# Designing a minibinder against an RsbRD N-terminal domain-containing protein

The target is an RsbT co-antagonist protein RsbRD N-terminal domain-containing protein from the Bacteroidota/Chlorobiota group, possibly just one domain of it. The site consists of two helical stretches and the loop between them.

Target sequence: MLYNRFIRVIEDHAESLTEQWIKEVRTNPSTPSYAKLSKEDLHDMVYDIYSKLGYWVKKEESSLKEIAEHFLLTGRKRAQEGYKLSEVVYANILARVVLWQYITDEGIVSEGIDLNRAFEFSQRLSYFFDKAIYFITVGFESTHIEEHKLREEGGFFDKVFDTFRIWLIRDIS

Starting binder, 64 residues: MKKLSEYSDKDMVEIFKKLIKKDPLNQALIDDLAFVFYQLNYSPNPDSDESQESLASVIEFVNQ

A model of the two together, with the target as the first chain:
């Protein structure tokens, strides 16, 4: 895949990307709740996304369901902790912005062949982050549902996935 | 405005860098540039109205 070089570069530099994101969310007026958190707490929020990006952007139904569950649970936890939806969404937007700034600052796109890779990567990245933001929002709306009812057969996760299955798998085909 | 057929691949890389630096979240313009790049390299008529319209959208944005 043409975008695999971009994925590998990001995964190899996940620590630097995480540090840049931490700086942004601590100082950005749109993410005020993040300014009070330790570096260790903030690190855990985004490092897994950068360090395992190839896993998260895969074109497999199993990874799409895991993406939905992961970000739904993240959004639910942030809602329970009293975060505003807007700042959690903005923190995720910043994760994509930081990633692109890193790519351009490091000179990874220098020739026409790199540009085709960048275009394919941009579409995959956009689709991943759009799904993440959507499921974070679903998570914020789920706080009235008891924890044990989330994962049961035919429960909340199954209903959410079945409802959006066509949209979730369209990118695969 | 300069016709698409007069641009090089290097010109397209520089336009891309400017676009990402100015607004890396503007997927619509990134997609427009991807279309323009494909037209430049693979179309028998890169100076079509459709190609010129997409090029104009990107160029106007990055030069604001």
């Amino acid at each position: 895949m043409l975008y695999n070089r971009f994925i590998r570069v990001i995964e190899d530099h996940a620590e630097s990307l995480t540090e840049q994101w931490i700086k942004e969310v601590r100082t950005n007026p749109s993410t005020p709740s993040y300014a009070k958190l330790s570096k260790e707490d903030l690190h855990d929020m985004v490092y897994d996304i950068y360090s395992k990006l190839g896993y998260w952007v895969k074109k497999e139904e199993s990874s799409l369901k895991e993406i939905a569950e992961h970000f739904l649970l993240t959004g639910r936890k942030r809602a329970q902790e009293g975060y505003k939806l807007s700042e959690v969404v903005y923190a995720n937007i910043l994760a994509r912005v930081v990633l692109w700034q890193y790519i351009t600052d490091e000179g990874i796109v220098s020739e026409g062949i790199d540009l085709n890779r960048a275009f394919e990567f941009s579409q995959r990245l956009s689709y991943f982050f759009d799904k993440a933001i959507y499921f974070i929002t679903v998570g914020f709306e789920s706080t009235h549902i008891e924890e044990h009812k989330l994962r049961e057969e035919g429960g909340f996760f199954d209903k959410v996935f079945d409802t959006f299955r066509i949209w979730l798998i369209r990118d695969i085909s | 405005m300069k016709k698409l057929s007069e641009y090089s691949d290097k010109d397209m890389v520089e336009i891309f860098k400017k676009l990402i630096k100015k607004d890396p979240l503007n997927q619509a313009l990134i997609d427009d540039l991807a279309f323009v790049f494909y037209q430049l390299n693979y179309s028998p008529n890169p100076d079509s109205d459709e190609s010129q319209e997409s090029l104009a959208s990107v160029i106007e944005f990055v030069n604001q």

All structures and binding effects here are inferred by computation, and none is measured.

Binder helix 1 lies against the target's Trp100 and its Gly107–Glu111 loop. A binder loop reaches Ile93, Arg96 and Val97, and helix 2 covers Phe119. Every residue I mention numbered 90 or above belongs to the target; the rest are the binder's.

## Helix 1 and the start of helix 2

Trial 1 is K17H/S51T/S54T, and my guess from the modelling is that it strengthens binding. Lys17 only grazes the target's Val109, whereas His17 rests against it and hydrogen-bonds to its backbone. Positions 51 and 54, on helix 3, make no lasting contact before or after. The histidine is thus the likeliest contributor, and all three replacements carry forward.

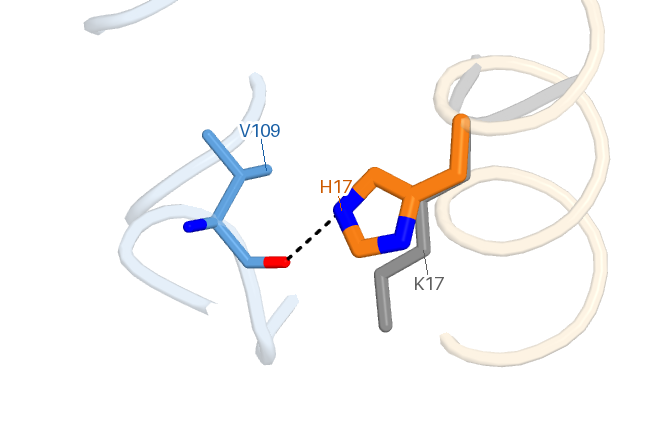
K17H beside Val109, with the old side chain gray, the new one orange and target residues blue. Here and below, any dashes link polar atoms that lie close in one sampled model; the text follows the consensus of the predictions, so the two can differ.

In trial 2, the binder is altered by M12Q/H17V/L25M, and its predicted grip is greatly loosened. No reliable pose emerges, so I can only reason from the old contacts. Valine cannot supply His17's side-chain hydrogen bond, and flexible methionine may fit Ile93, Arg96 and Val97 less snugly than Leu25. Met12 only brushes Leu115.

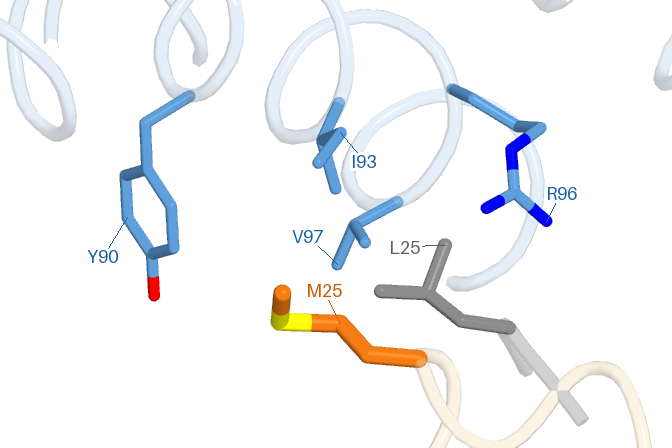
L25M with the target's Tyr90, Ile93, Arg96 and Val97.

Under trial 3's I20H/I30D/D31T, the interface is expected to become much weaker, and the binder cannot be placed with confidence. Ile20 normally lies on Trp100 and Thr104, and Ile30 on Phe119, while Asp31 hardly reaches Gln123. Putting polar groups on those largely hydrophobic surfaces, especially a charged aspartate, is probably costly.

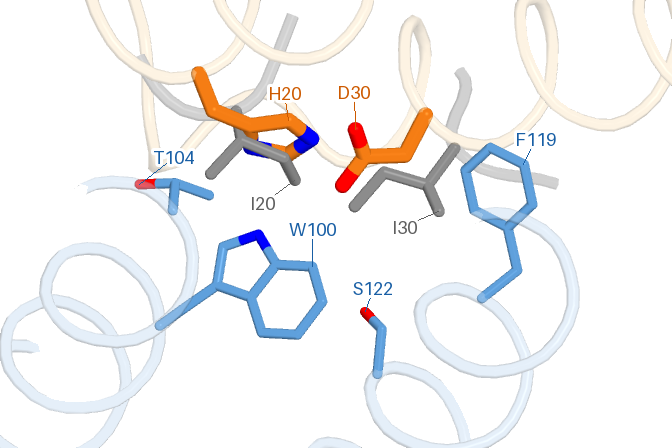
I20H and I30D with the target's Trp100, Thr104, Phe119 and Ser122.

Trial 4 is L29K alone, and my model-based guess is that it strengthens binding. Neither side chain keeps in touch with the target, so the contacts offer no explanation. Lysine may simply suit the binder's own surface better. It joins the best design so far.

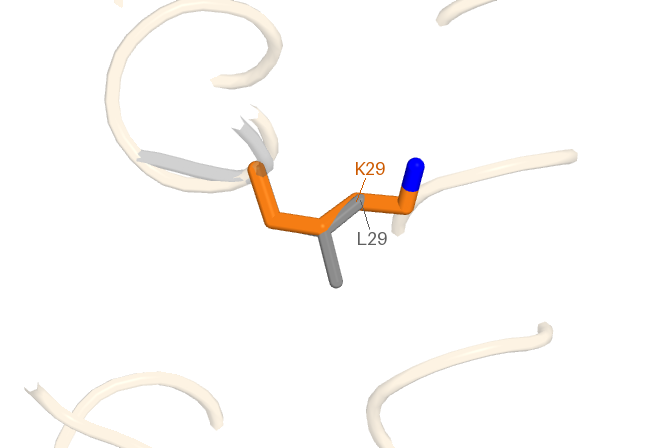
L29K, with no target residue close enough to draw.

## The faces against Trp100 and Phe119

Trial 5 alters the binder by F16L/H17Y/L33F, and the computed grip is far looser, with no dependable pose. Phe16 ordinarily nestles among the target's Trp100, Val109, Leu115, Ala118 and Phe119, a space leucine may underfill. Meanwhile, larger rings replace His17, by Thr104 and Val109, and Leu33, on Phe119. Their effects cannot be separated here.

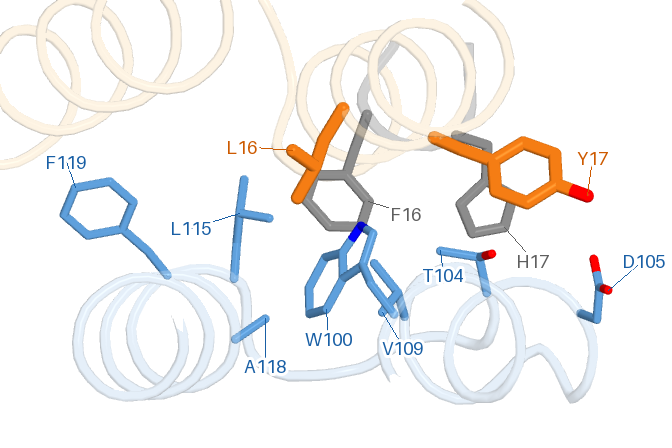
F16L and H17Y with target residues including Trp100, Thr104, Val109 and Phe119.

With D31H in trial 6, the modelled interface becomes much weaker. Both aspartate and histidine merely skim Gln123. Nearby, binder Gln27 stops packing against Ser122 and Ser126, though it gains a hydrogen bond to Ser126. That shift, or the lost negative charge, may matter, but the contacts hardly account for so large a drop.

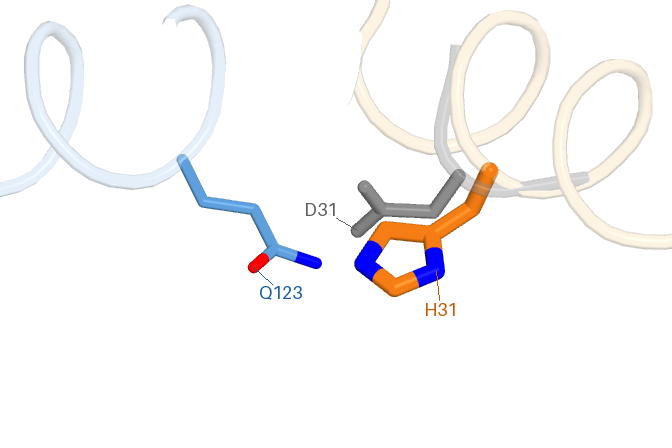
D31H beside the target's Gln123.

For trial 7, D9L/P24Y/L33Y, the prediction is that binding weakens sharply. The binding mode becomes uncertain. In the best design so far, Asp9 sits against Gly112, Pro24 against Val97 and Trp100, and Leu33 against Phe119. Tyrosines could crowd the latter two spots, and losing proline may loosen the binder's loop.

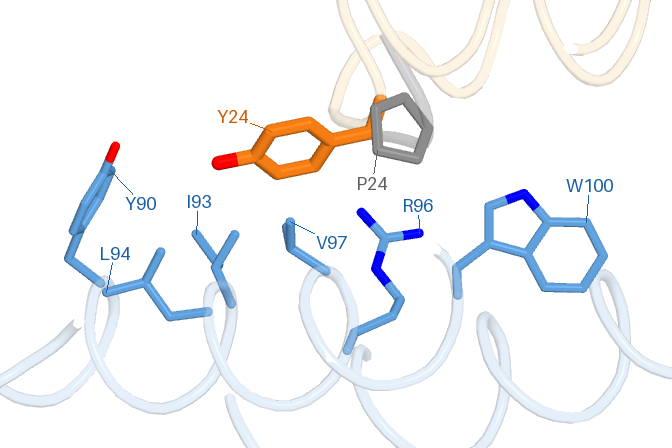
P24Y with target residues including Ile93, Val97 and Trp100.

Trial 8 brings F16I/I20Y/F37M, and the predicted grip slackens greatly, leaving no convincing pose. The aromatic ring goes from both Phe16 and Phe37, the latter a helix 2 residue covering Gly112, Leu115, Asn116 and Phe119. Tyrosine also adds bulk where Ile20 meets Trp100. Being hydrophobic is probably insufficient without the matching shape.

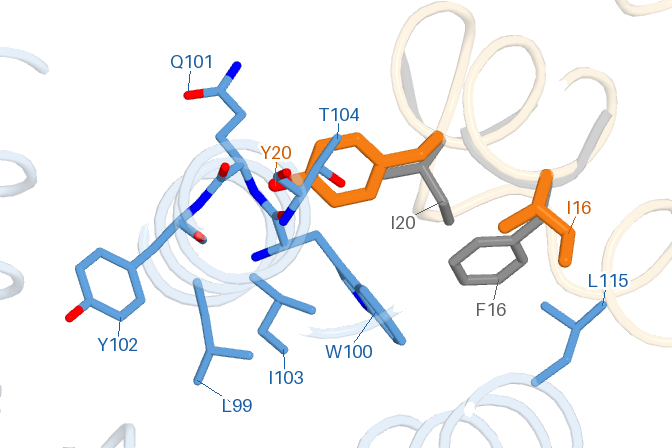
F16I and I20Y laid onto the earlier design's pose, near the target's Trp100, Thr104 and Leu115.

Under P24L/Q27N/F37Y, trial 9, the interface is computed to be much weaker. Leu24 keeps proline's partners, and Tyr37 keeps phenylalanine's while adding a hydrogen bond to the Gly112 backbone. However, the shorter Asn27 bonds to Ser126 instead of Ser122 and loses its packing on both, and binder Leu25 slips off Arg96 and Val97. The extra hydrogen bond apparently cannot make up for those losses.

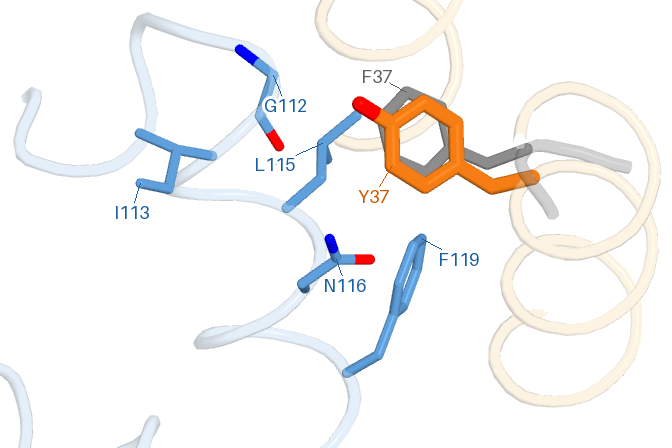
F37Y with the target's Gly112, Ile113, Leu115, Asn116 and Phe119.

Trial 10 is F16R/D31Q/A34S, and my guess from the models is that it weakens binding severely. No trustworthy complex forms. Arginine would bring a charge into Phe16's hydrophobic pocket, and serine a hydroxyl to where Ala34 meets Phe119. Asp31, at the edge of Gln123, loses its charge too.

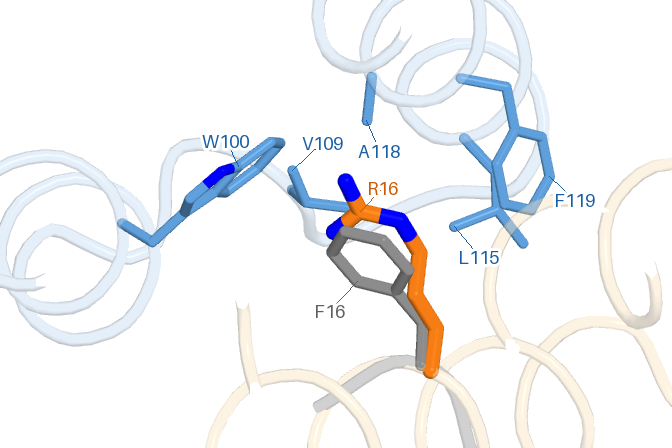
F16R laid onto the earlier design's pose, among the target's Trp100, Val109, Leu115, Ala118 and Phe119.

The binder is altered by F16A/K21R/L25G in trial 11, and its expected hold becomes far looser, without a settled pose. Alanine would leave Phe16's pocket mostly empty, and glycine removes the side chain covering Ile93, Arg96 and Val97. Arginine for Lys21, against Thr104, looks mild by comparison.

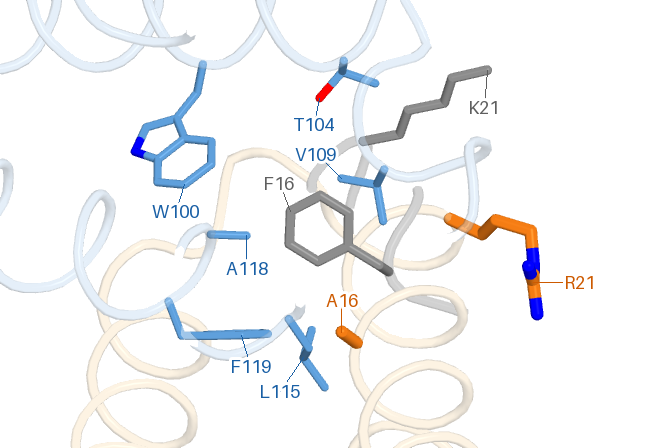
F16A and K21R with target residues including Trp100, Thr104 and Phe119.

Under trial 12's M12L/I20V/F37L, the predicted interface becomes much weaker and the binder's placement unclear. Met12 has little contact to lose, but valine offers Trp100 less surface than Ile20, and leucine is smaller than Phe37 against Leu115 and Phe119. Even conservative trimming may leave gaps.

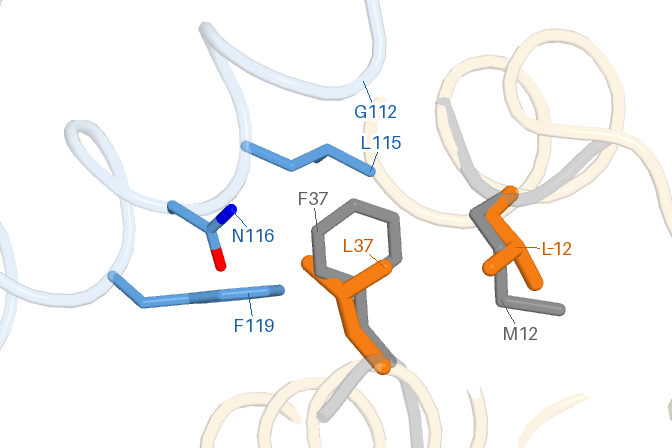
F37L and M12L with the target's Gly112, Leu115, Asn116 and Phe119.

## Along the target's Gly107–Glu111 loop

Trial 13 is V13I/H17Y/V62I, which I expect from the modelling to strengthen binding. Val13 touches Ser110 and Glu111 at this stage; Ile13 also reaches Val109 and Leu115. Tyr17 keeps histidine's Thr104 contact and Val109 backbone bond, adds packing on Gly107 and Val109, and bonds to the Ile108 backbone. Position 62 stays off the interface, while Phe16 loses Val109 and Pro24 loses Val97.

A longer ring with a hydroxyl seems well suited to this loop's available backbone. It also suggests that trial 5 suffered from F16L or L33F rather than H17Y. All three new replacements carry forward.

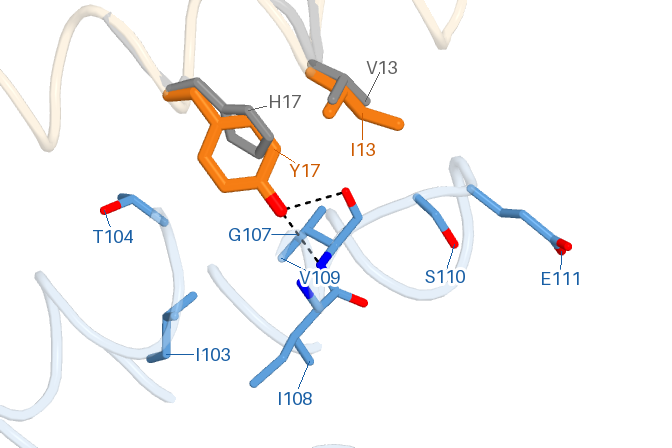
V13I and H17Y with target residues including Thr104, Gly107, Ile108, Val109 and Glu111.

Trial 14 alters the binder by D9Q, and its predicted grip stays about as it was. Asp9 rests on Gly112, which Gln9 only grazes, so this contact probably contributes little. The best design so far keeps aspartate.

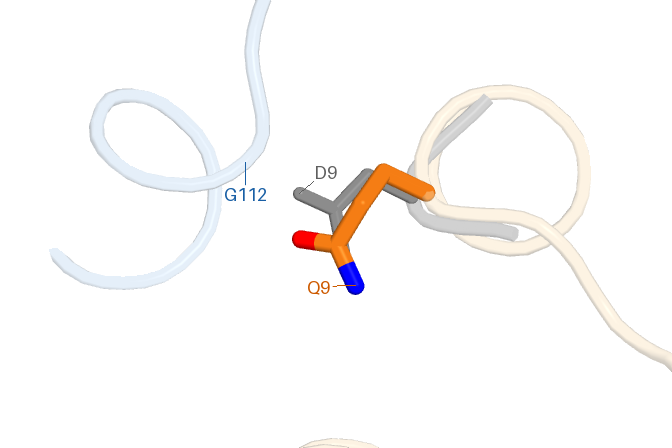
D9Q beside the target's Gly112.

Under I13V/Y17K/P24A, trial 15, the modelled interface becomes much weaker. Val13 retains isoleucine's partners and Ala24 still meets Trp100, but Lys17 just brushes Val109, without tyrosine's packing or backbone bonds. Phe16 regains Val109, yet Lys21 leaves Thr104, Gln27 stops packing on Ser122, and Asp31 loses a hydrogen bond it has by now formed with Gln123. Position 17 is my main suspect.

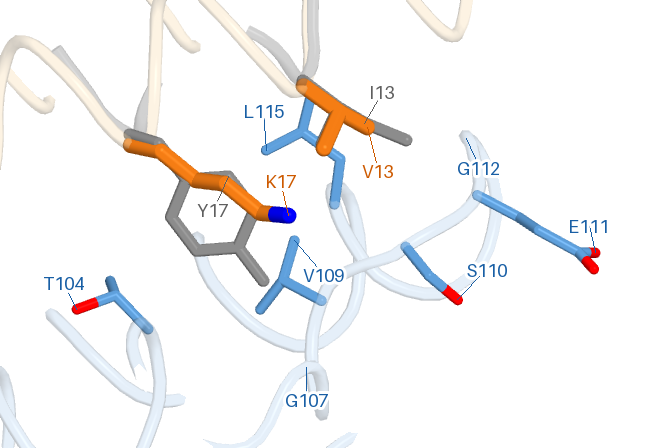
I13V and Y17K with target residues including Thr104, Gly107, Val109 and Leu115.

Trial 16 is D9A/Y17N/L33D, and the computed verdict is that binding weakens greatly, with no credible pose. Asparagine is probably too short to replace Tyr17 along the target loop, and aspartate puts a charge where Leu33 meets Phe119. Trimming Asp9 beside Gly112 seems the lesser concern.

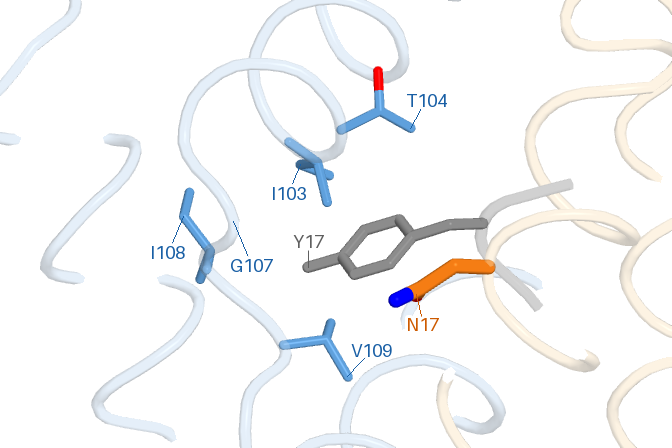
Y17N laid onto the earlier design's pose, near the target's Ile103, Thr104, Gly107, Ile108 and Val109.

## The whole interface

The best design overall comes from trial 13 and carries V13I/K17Y/L29K/S51T/S54T/V62I. It is predicted to bind far better than the starting design, with a confidently modelled interface.

Final binder: MKKLSEYSDKDMIEIFYKLIKKDPLNQAKIDDLAFVFYQLNYSPNPDSDETQETLASVIEFINQ

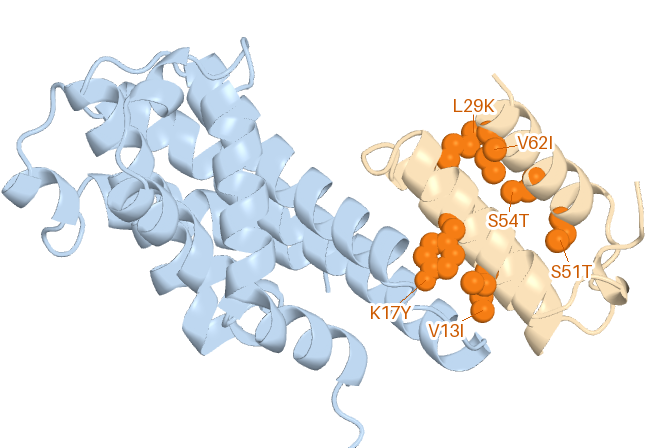
The final complex, with the target pale blue, the binder pale orange and side chains that differ from the start as orange spheres.

The predictions favor a closely fitted hydrophobic core: binder Phe16 between the target's Trp100 and Phe119, Ile20 and Pro24 on Trp100, Leu25 on Ile93, Arg96 and Val97, and Ile30, Leu33, Ala34 and Phe37 around Phe119. Most of these change only in combination, so their individual importance is inferred.

Around that core, the models favor tyrosine at 17 to bond with the target loop's backbone, a branched hydrophobic residue at 13, Gln27 against Ser122 and Ser126, and Asp31 by Gln123. Position 9 accepts glutamine, and lysine is preferred to leucine at 29. The changes they disfavor are charges in the core, smaller side chains at 16 or 37, extra bulk at 20, 24 or 33, and histidine at 31.